User: The target is a DUF1330 domain-containing protein from Alphaproteobacteria, and the binder is a 91-residue minibinder.

Target sequence: MIHMLSGFNLKDDESLETFRADYAAFVKDLEAAGVIAGASPLARRVADTPMDTVEDNPRQYFSVLSFRDRAQLDASYAHIEARAAPGTSSHLTMYRRLRDTVFTCWEDMG

Starting binder: MTKAEELEEKIDNLMDSYMGITDEEFAKKALKLAEEIKKEAKNEEQLKKVEDFQKTAKEWLSEVEAGNKVPGLYLATVTRLKLAFDAVLLH

In silico complex, binder last:
Amino acid sequence: MIHMLSGFNLKDDESLETFRADYAAFVKDLEAAGVIAGASPLARRVADTPMDTVEDNPRQYFSVLSFRDRAQLDASYAHIEARAAPGTSSHLTMYRRLRDTVFTCWEDMG
Amino acid sequence: MTKAEELEEKIDNLMDSYMGITDEEFAKKALKLAEEIKKEAKNEEQLKKVEDFQKTAKEWLSEVEAGNKVPGLYLATVTRLKLAFDAVLLH
């Protein structure tokens, strides 16, 4: 299984409540299209713990999308890039609220 | 108002335009906006981040101009352009 961690901040003046709704709509669209195997809950950074070791611009929010394999990952990209609603528009609506986005993918090693 | 606000709006407008333009048009607009971001770079690290995007986007544009599809073009363009913008204008 392949996973993608997204870390990000919200732009100034963006509502967390509005972003949560847009993110949920985006995930629901991906689930309905069958292009993801799962999604973690939208998560918030826990600070003030010894294991919070990021020093430079720590991101405040996180999410994980999971894909069965590379074919499903590629299908999710194609779905988002299709120039159609809801796939392209739901991504645009959600992603425009973000800054400092970082992404990393990994594969389970069994 | 501020240069950062102006350029951020231009990135948002580029993203909004994706559905209505070709991949070639999208890549060209992204490269033009990268030149504007590059003018605001204050050190070699910031400059390198914009130039890394430009190099990659030029390769994508070359593929598109040759008639090839570039899977992930939109996602990678938006993500990397925003990373370059953030590095130069916000940090």

Where does the binder sit?

Model: It covers a largely helical stretch of the target from Tyr77 to Arg96, including a loop bearing Arg83, and extends to Leu98 through Phe103 and to Lys11. Its first and fourth helices supply most of the contacts. All structures and mutation effects here come from computational prediction, not measurement.

User: Each round mutates the parent sequence, meaning the best binder so far. What does L83V do in the fourth helix?

Model: Predicted binding is essentially unchanged. Binder Leu83 only grazes target Thr101, and the smaller valine does the same, so the parent sequence stays.

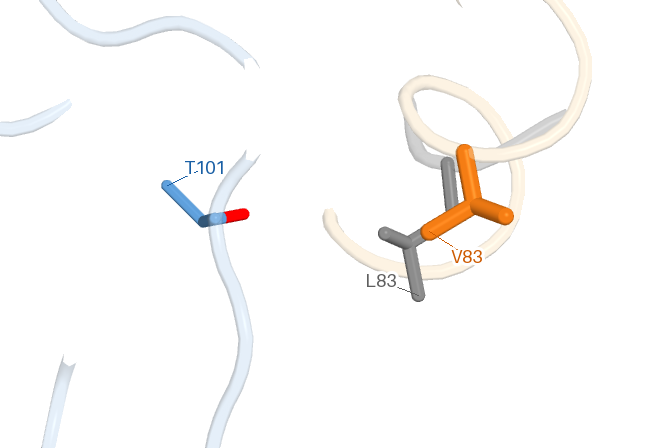
L83V beside target Thr101, with the old side chain gray, the new one orange and the target's residues blue. Each close-up shows one of several predicted models, with close polar atoms joined by dashes; the description keeps to bonds found in a majority of the models.

User: What about Y74H, in the same helix?

Model: Predicted affinity decreases sharply. Binder Tyr74 lies against target Glu81 and Leu92, and its backbone hydrogen-bonds to Glu81. With histidine, the binder has no reliable placement. The smaller, more polar ring may fill that space poorly, though no dependable contacts are available to check this.

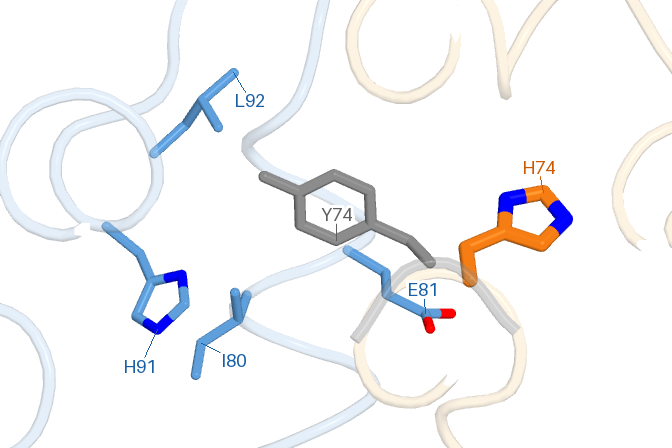
Y74H with target Ile80, Glu81, His91 and Leu92.

User: How does T79K fare, further along that helix?

Model: It underperforms badly in silico. Binder Thr79 hydrogen-bonds to target Tyr95 and rests against Phe103, whereas the lysine variant's pose is uncertain. A long, charged side chain plausibly fits poorly beside these aromatic rings.

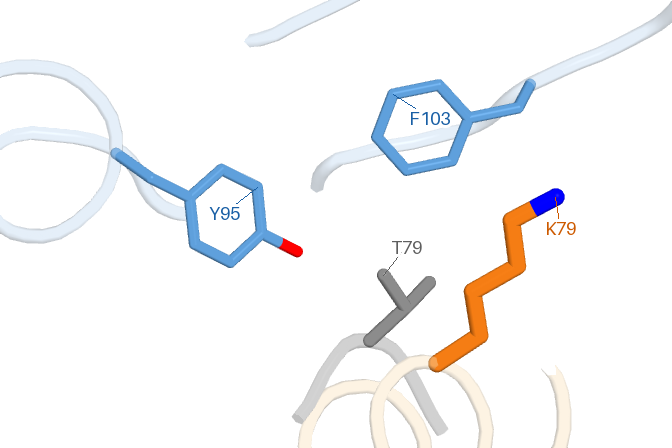
T79K laid onto the earlier design's pose, with target Tyr95 and Phe103.

User: And K29T, in the second helix?

Model: Predicted affinity holds about level. Neither residue keeps a contact with the target. Binder Tyr74 picks up packing against target His91, with no evident benefit.

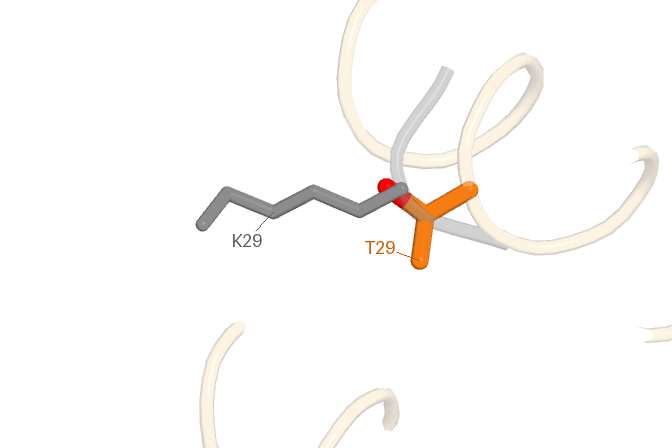
K29T, with no target residue close enough to draw.

User: What happens with H91Y, at the binder's C-terminus?

Model: Predicted binding is about the same. Binder His91 hydrogen-bonds to target Asn57 and Asp100. Tyrosine loses the Asn57 bond but both bonds to and leans on Asp100, apparently an even trade.

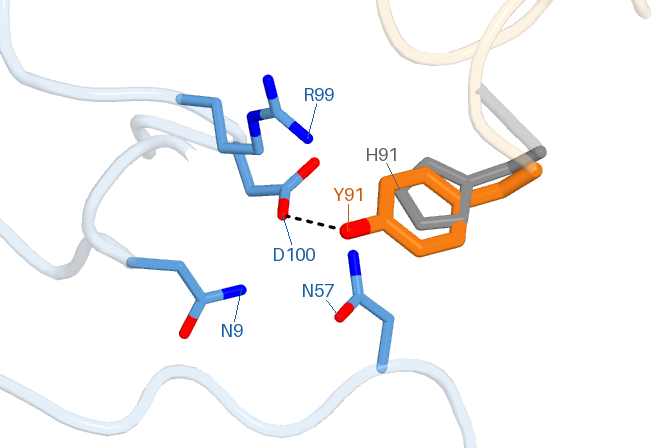
H91Y with target Asn9, Asn57, Arg99 and Asp100.

User: What does Y18Q do in the first helix?

Model: Predicted binding is greatly reduced. Binder Tyr18 nestles against target Glu81, Arg83 and Thr88, hydrogen-bonding to Arg83 and the Glu81 backbone. Glutamine retains only packing against Arg83. New backbone bonds form elsewhere, but binder Ile21 loses its bond to target Arg83, and binder Asp12 its salt bridge to target Lys11. Tyrosine's broad ring and polar tip probably anchor this region together.

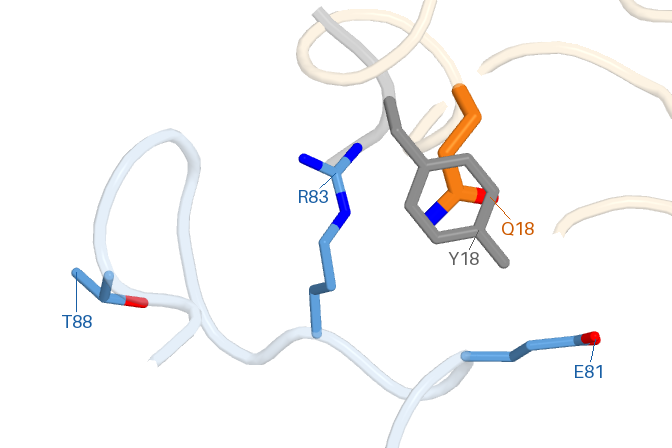
Y18Q with target Glu81, Arg83 and Thr88.

User: How about L83K?

Model: It performs on a par with the parent sequence in silico. Lysine gives up leucine's faint contact with target Thr101, while binder Tyr74 gains one with target His91. The leucine seems to contribute little.

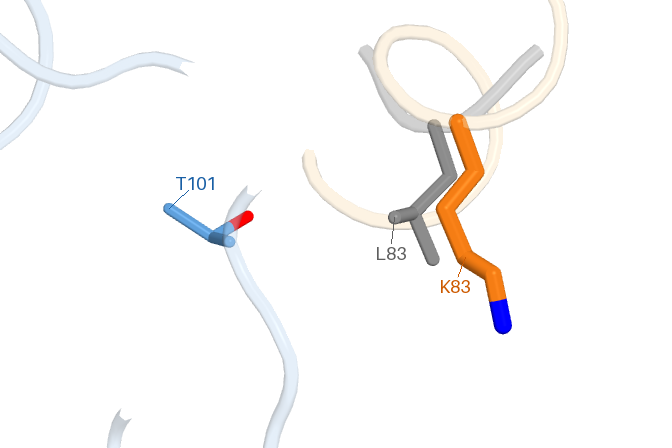
L83K with target Thr101.

User: And D23Q, in the second helix?

Model: There is a large decrease in predicted affinity. Binder Asp23 forms a salt bridge with target Arg83, while neutral glutamine makes no lasting contact. Binder Tyr18 also loses its bond to the target Glu81 backbone, and binder Glu8 and Asp12 lose contacts with target Lys11. The charge pair may help position the neighbouring helix.

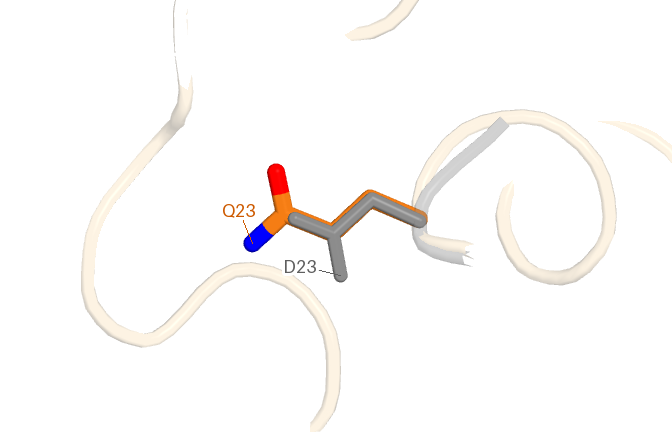
D23Q, with the old binder laid onto the new pose and no target residue close enough to draw.

User: What comes of L83Q?

Model: Predicted affinity increases, and this variant becomes the parent sequence. Where leucine merely brushes target Thr101, glutamine hydrogen-bonds to its backbone. The amide likely offers a suitable reach and bonding geometry that valine and lysine do not.

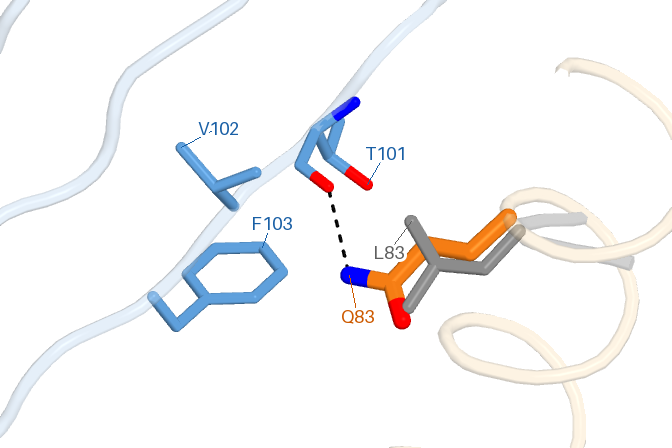
L83Q with target Thr101, Val102 and Phe103.

User: What does D23H do on that background?

Model: It underperforms by a wide margin in silico. Histidine makes no stable target contact, so the salt bridge to target Arg83 disappears, as does binder Tyr18's backbone bond to that arginine. Binder Glu8 also switches its salt bridge from target Arg99 to Lys11. Both replacements of Asp23 point to a need for negative charge.

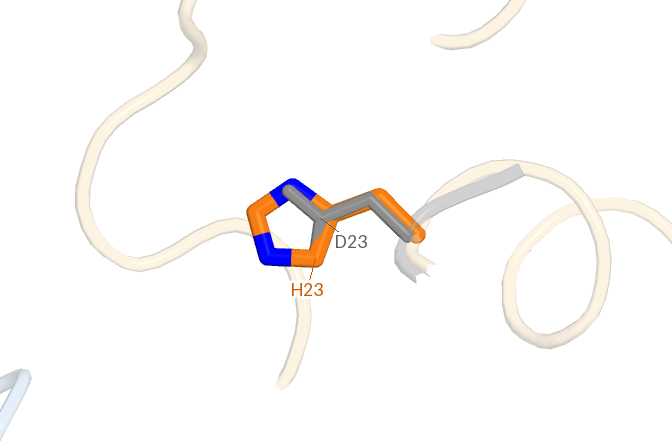
D23H, with the old binder laid onto the new pose and no target residue near enough to show.

User: How does T79A compare?

Model: Predicted binding is improved, so T79A joins L83Q in the parent sequence. Alanine gives up threonine's hydrogen bond to target Tyr95 but still touches Phe103. The contacts alone do not explain the gain. Taken with the lysine result, it suggests a tight spot suited to a small nonpolar group, where a hydroxyl may not repay the cost of shedding water.

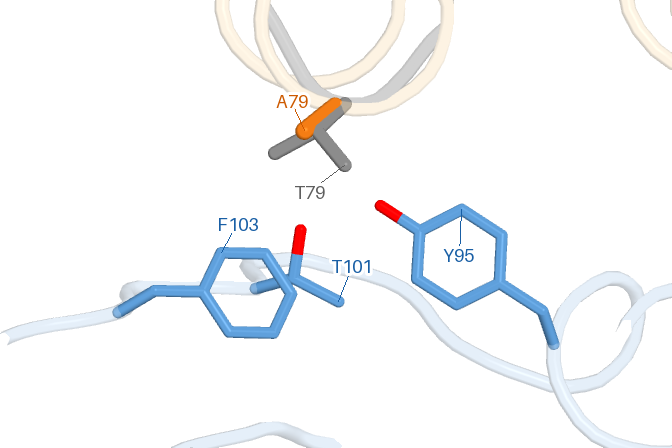
T79A with target Tyr95, Thr101 and Phe103.

User: And K82Y, one helical turn along?

Model: Predicted affinity decreases. Binder Lys82 lies along target Tyr95 and hydrogen-bonds to the Leu98 backbone, although it sits near the like charge of target Lys11. Tyrosine keeps the packing and removes that charge, but loses the bond. This loss seems to outweigh both the relief and binder Tyr74's added contacts with target Ile80 and His91.

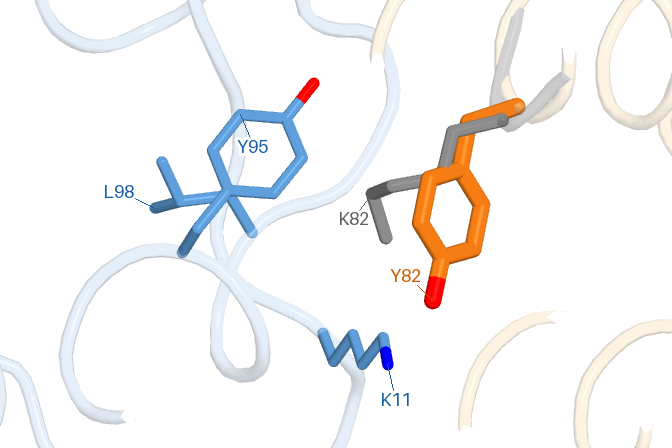
K82Y with target Lys11, Tyr95 and Leu98.

User: What about E44K, in the third helix?

Model: The mutation leaves predicted binding effectively unchanged and is not kept. Neither side chain engages the target consistently, which probably explains why reversing the charge matters so little.

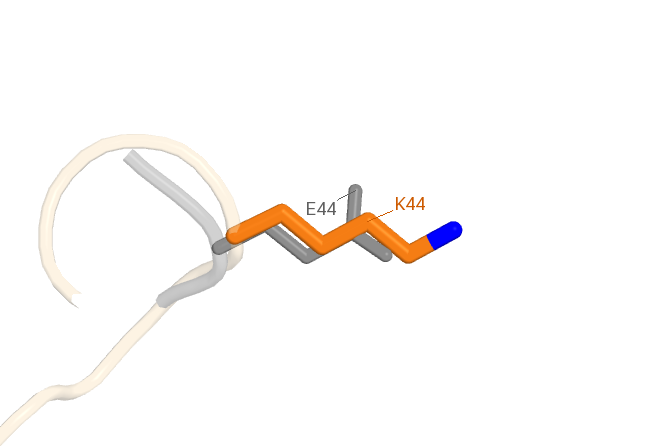
E44K, with no target residue close enough to draw.

User: What does T22S do, in the loop after the first helix?

Model: It outperforms the parent sequence in silico and is carried forward. Threonine and serine both only skim target Arg83, so the differences lie elsewhere. Binder Pro71 now meets target Asp74, and binder Lys69 approaches the like-charged Arg83. Binder Met15 leaves target Arg96, while binder Tyr18 and Leu73 each lose a hydrogen bond, to target Arg83 and Glu81 respectively. The binder may settle differently, but these mixed changes give no clear reason for the gain.

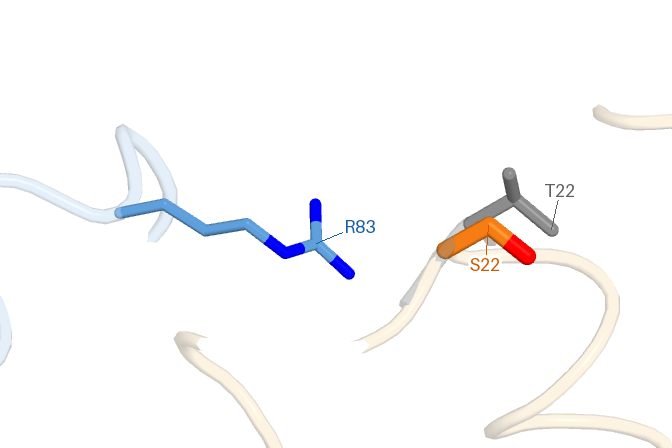
T22S with target Arg83.

User: How does L75V fare, in the fourth helix?

Model: Predicted binding is strongly reduced. Binder Leu75 fits against target Tyr77, Ile80 and Glu81. Valine keeps the first two contacts and its backbone bond to Glu81, but no longer packs against that glutamate. The contact shifts that accompany T22S also reverse. Valine may be too short here, and its branching next to the backbone is generally less suited to a helix.

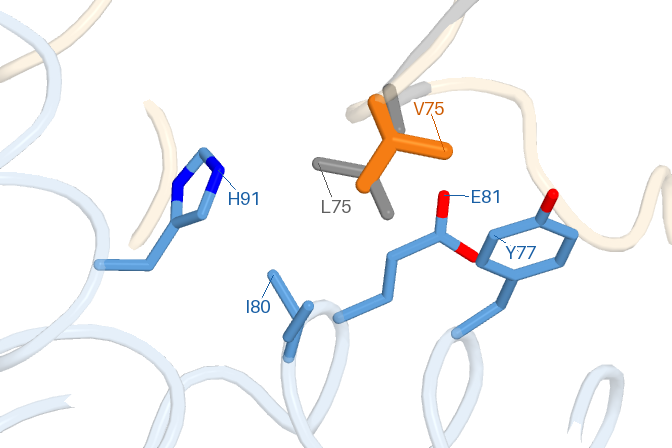
L75V with target Tyr77, Ile80, Glu81 and His91.

User: And D86E, in the same helix?

Model: Predicted affinity barely moves, so the parent sequence stays. Either acid touches target Arg99 and hydrogen-bonds to the Asp100 backbone while sitting near Asp100's negative charge. Binder Met15 loses contact with target Leu92 at no apparent cost.

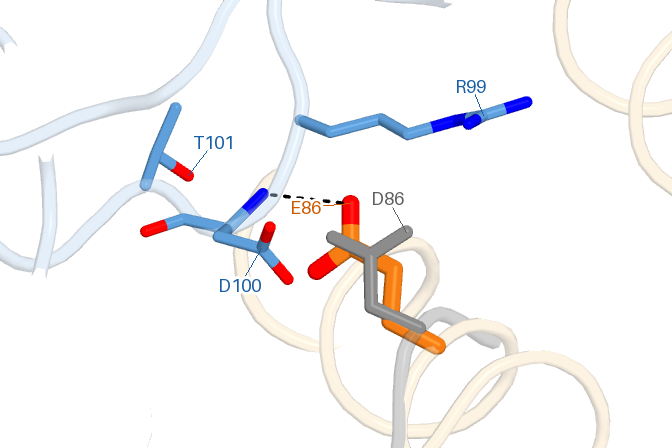
D86E with target Arg99, Asp100 and Thr101.

User: Which design ranks highest overall?

Model: The one combining T22S, T79A and L83Q, which far outperforms the starting binder in silico and has a confidently predicted interface.

Final binder: MTKAEELEEKIDNLMDSYMGISDEEFAKKALKLAEEIKKEAKNEEQLKKVEDFQKTAKEWLSEVEAGNKVPGLYLATVARLKQAFDAVLLH

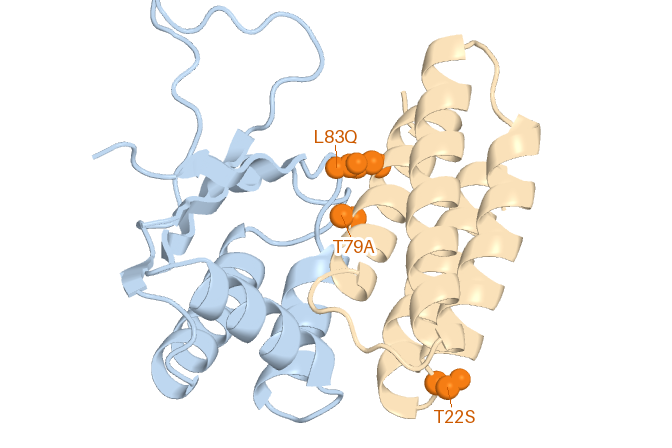
The final complex, with the target pale blue, the binder pale orange and the side chains changed by T22S, T79A and L83Q as orange spheres.

User: What does this target want from a binder?

Model: The predictions favor a firm hold around target Glu81 and Arg83. On the binder, that means large aromatic side chains as in Tyr18 and Tyr74, the hydrophobic reach of Leu75, and the negative charge of Asp23.

Along target Tyr95 to Phe103, they favor a small binder residue, Ala79, with Lys82 and Gln83 hydrogen-bonding to the target backbone. Serine is preferred over threonine at binder position 22, for unclear reasons. The substitutions tried at binder positions 29, 44, 86 and 91 make little difference.

To preserve predicted affinity, avoid shrinking binder Tyr18, Tyr74 or Leu75, neutralizing Asp23, putting a long, charged side chain at position 79, or trading Lys82's hydrogen bond for an aromatic ring.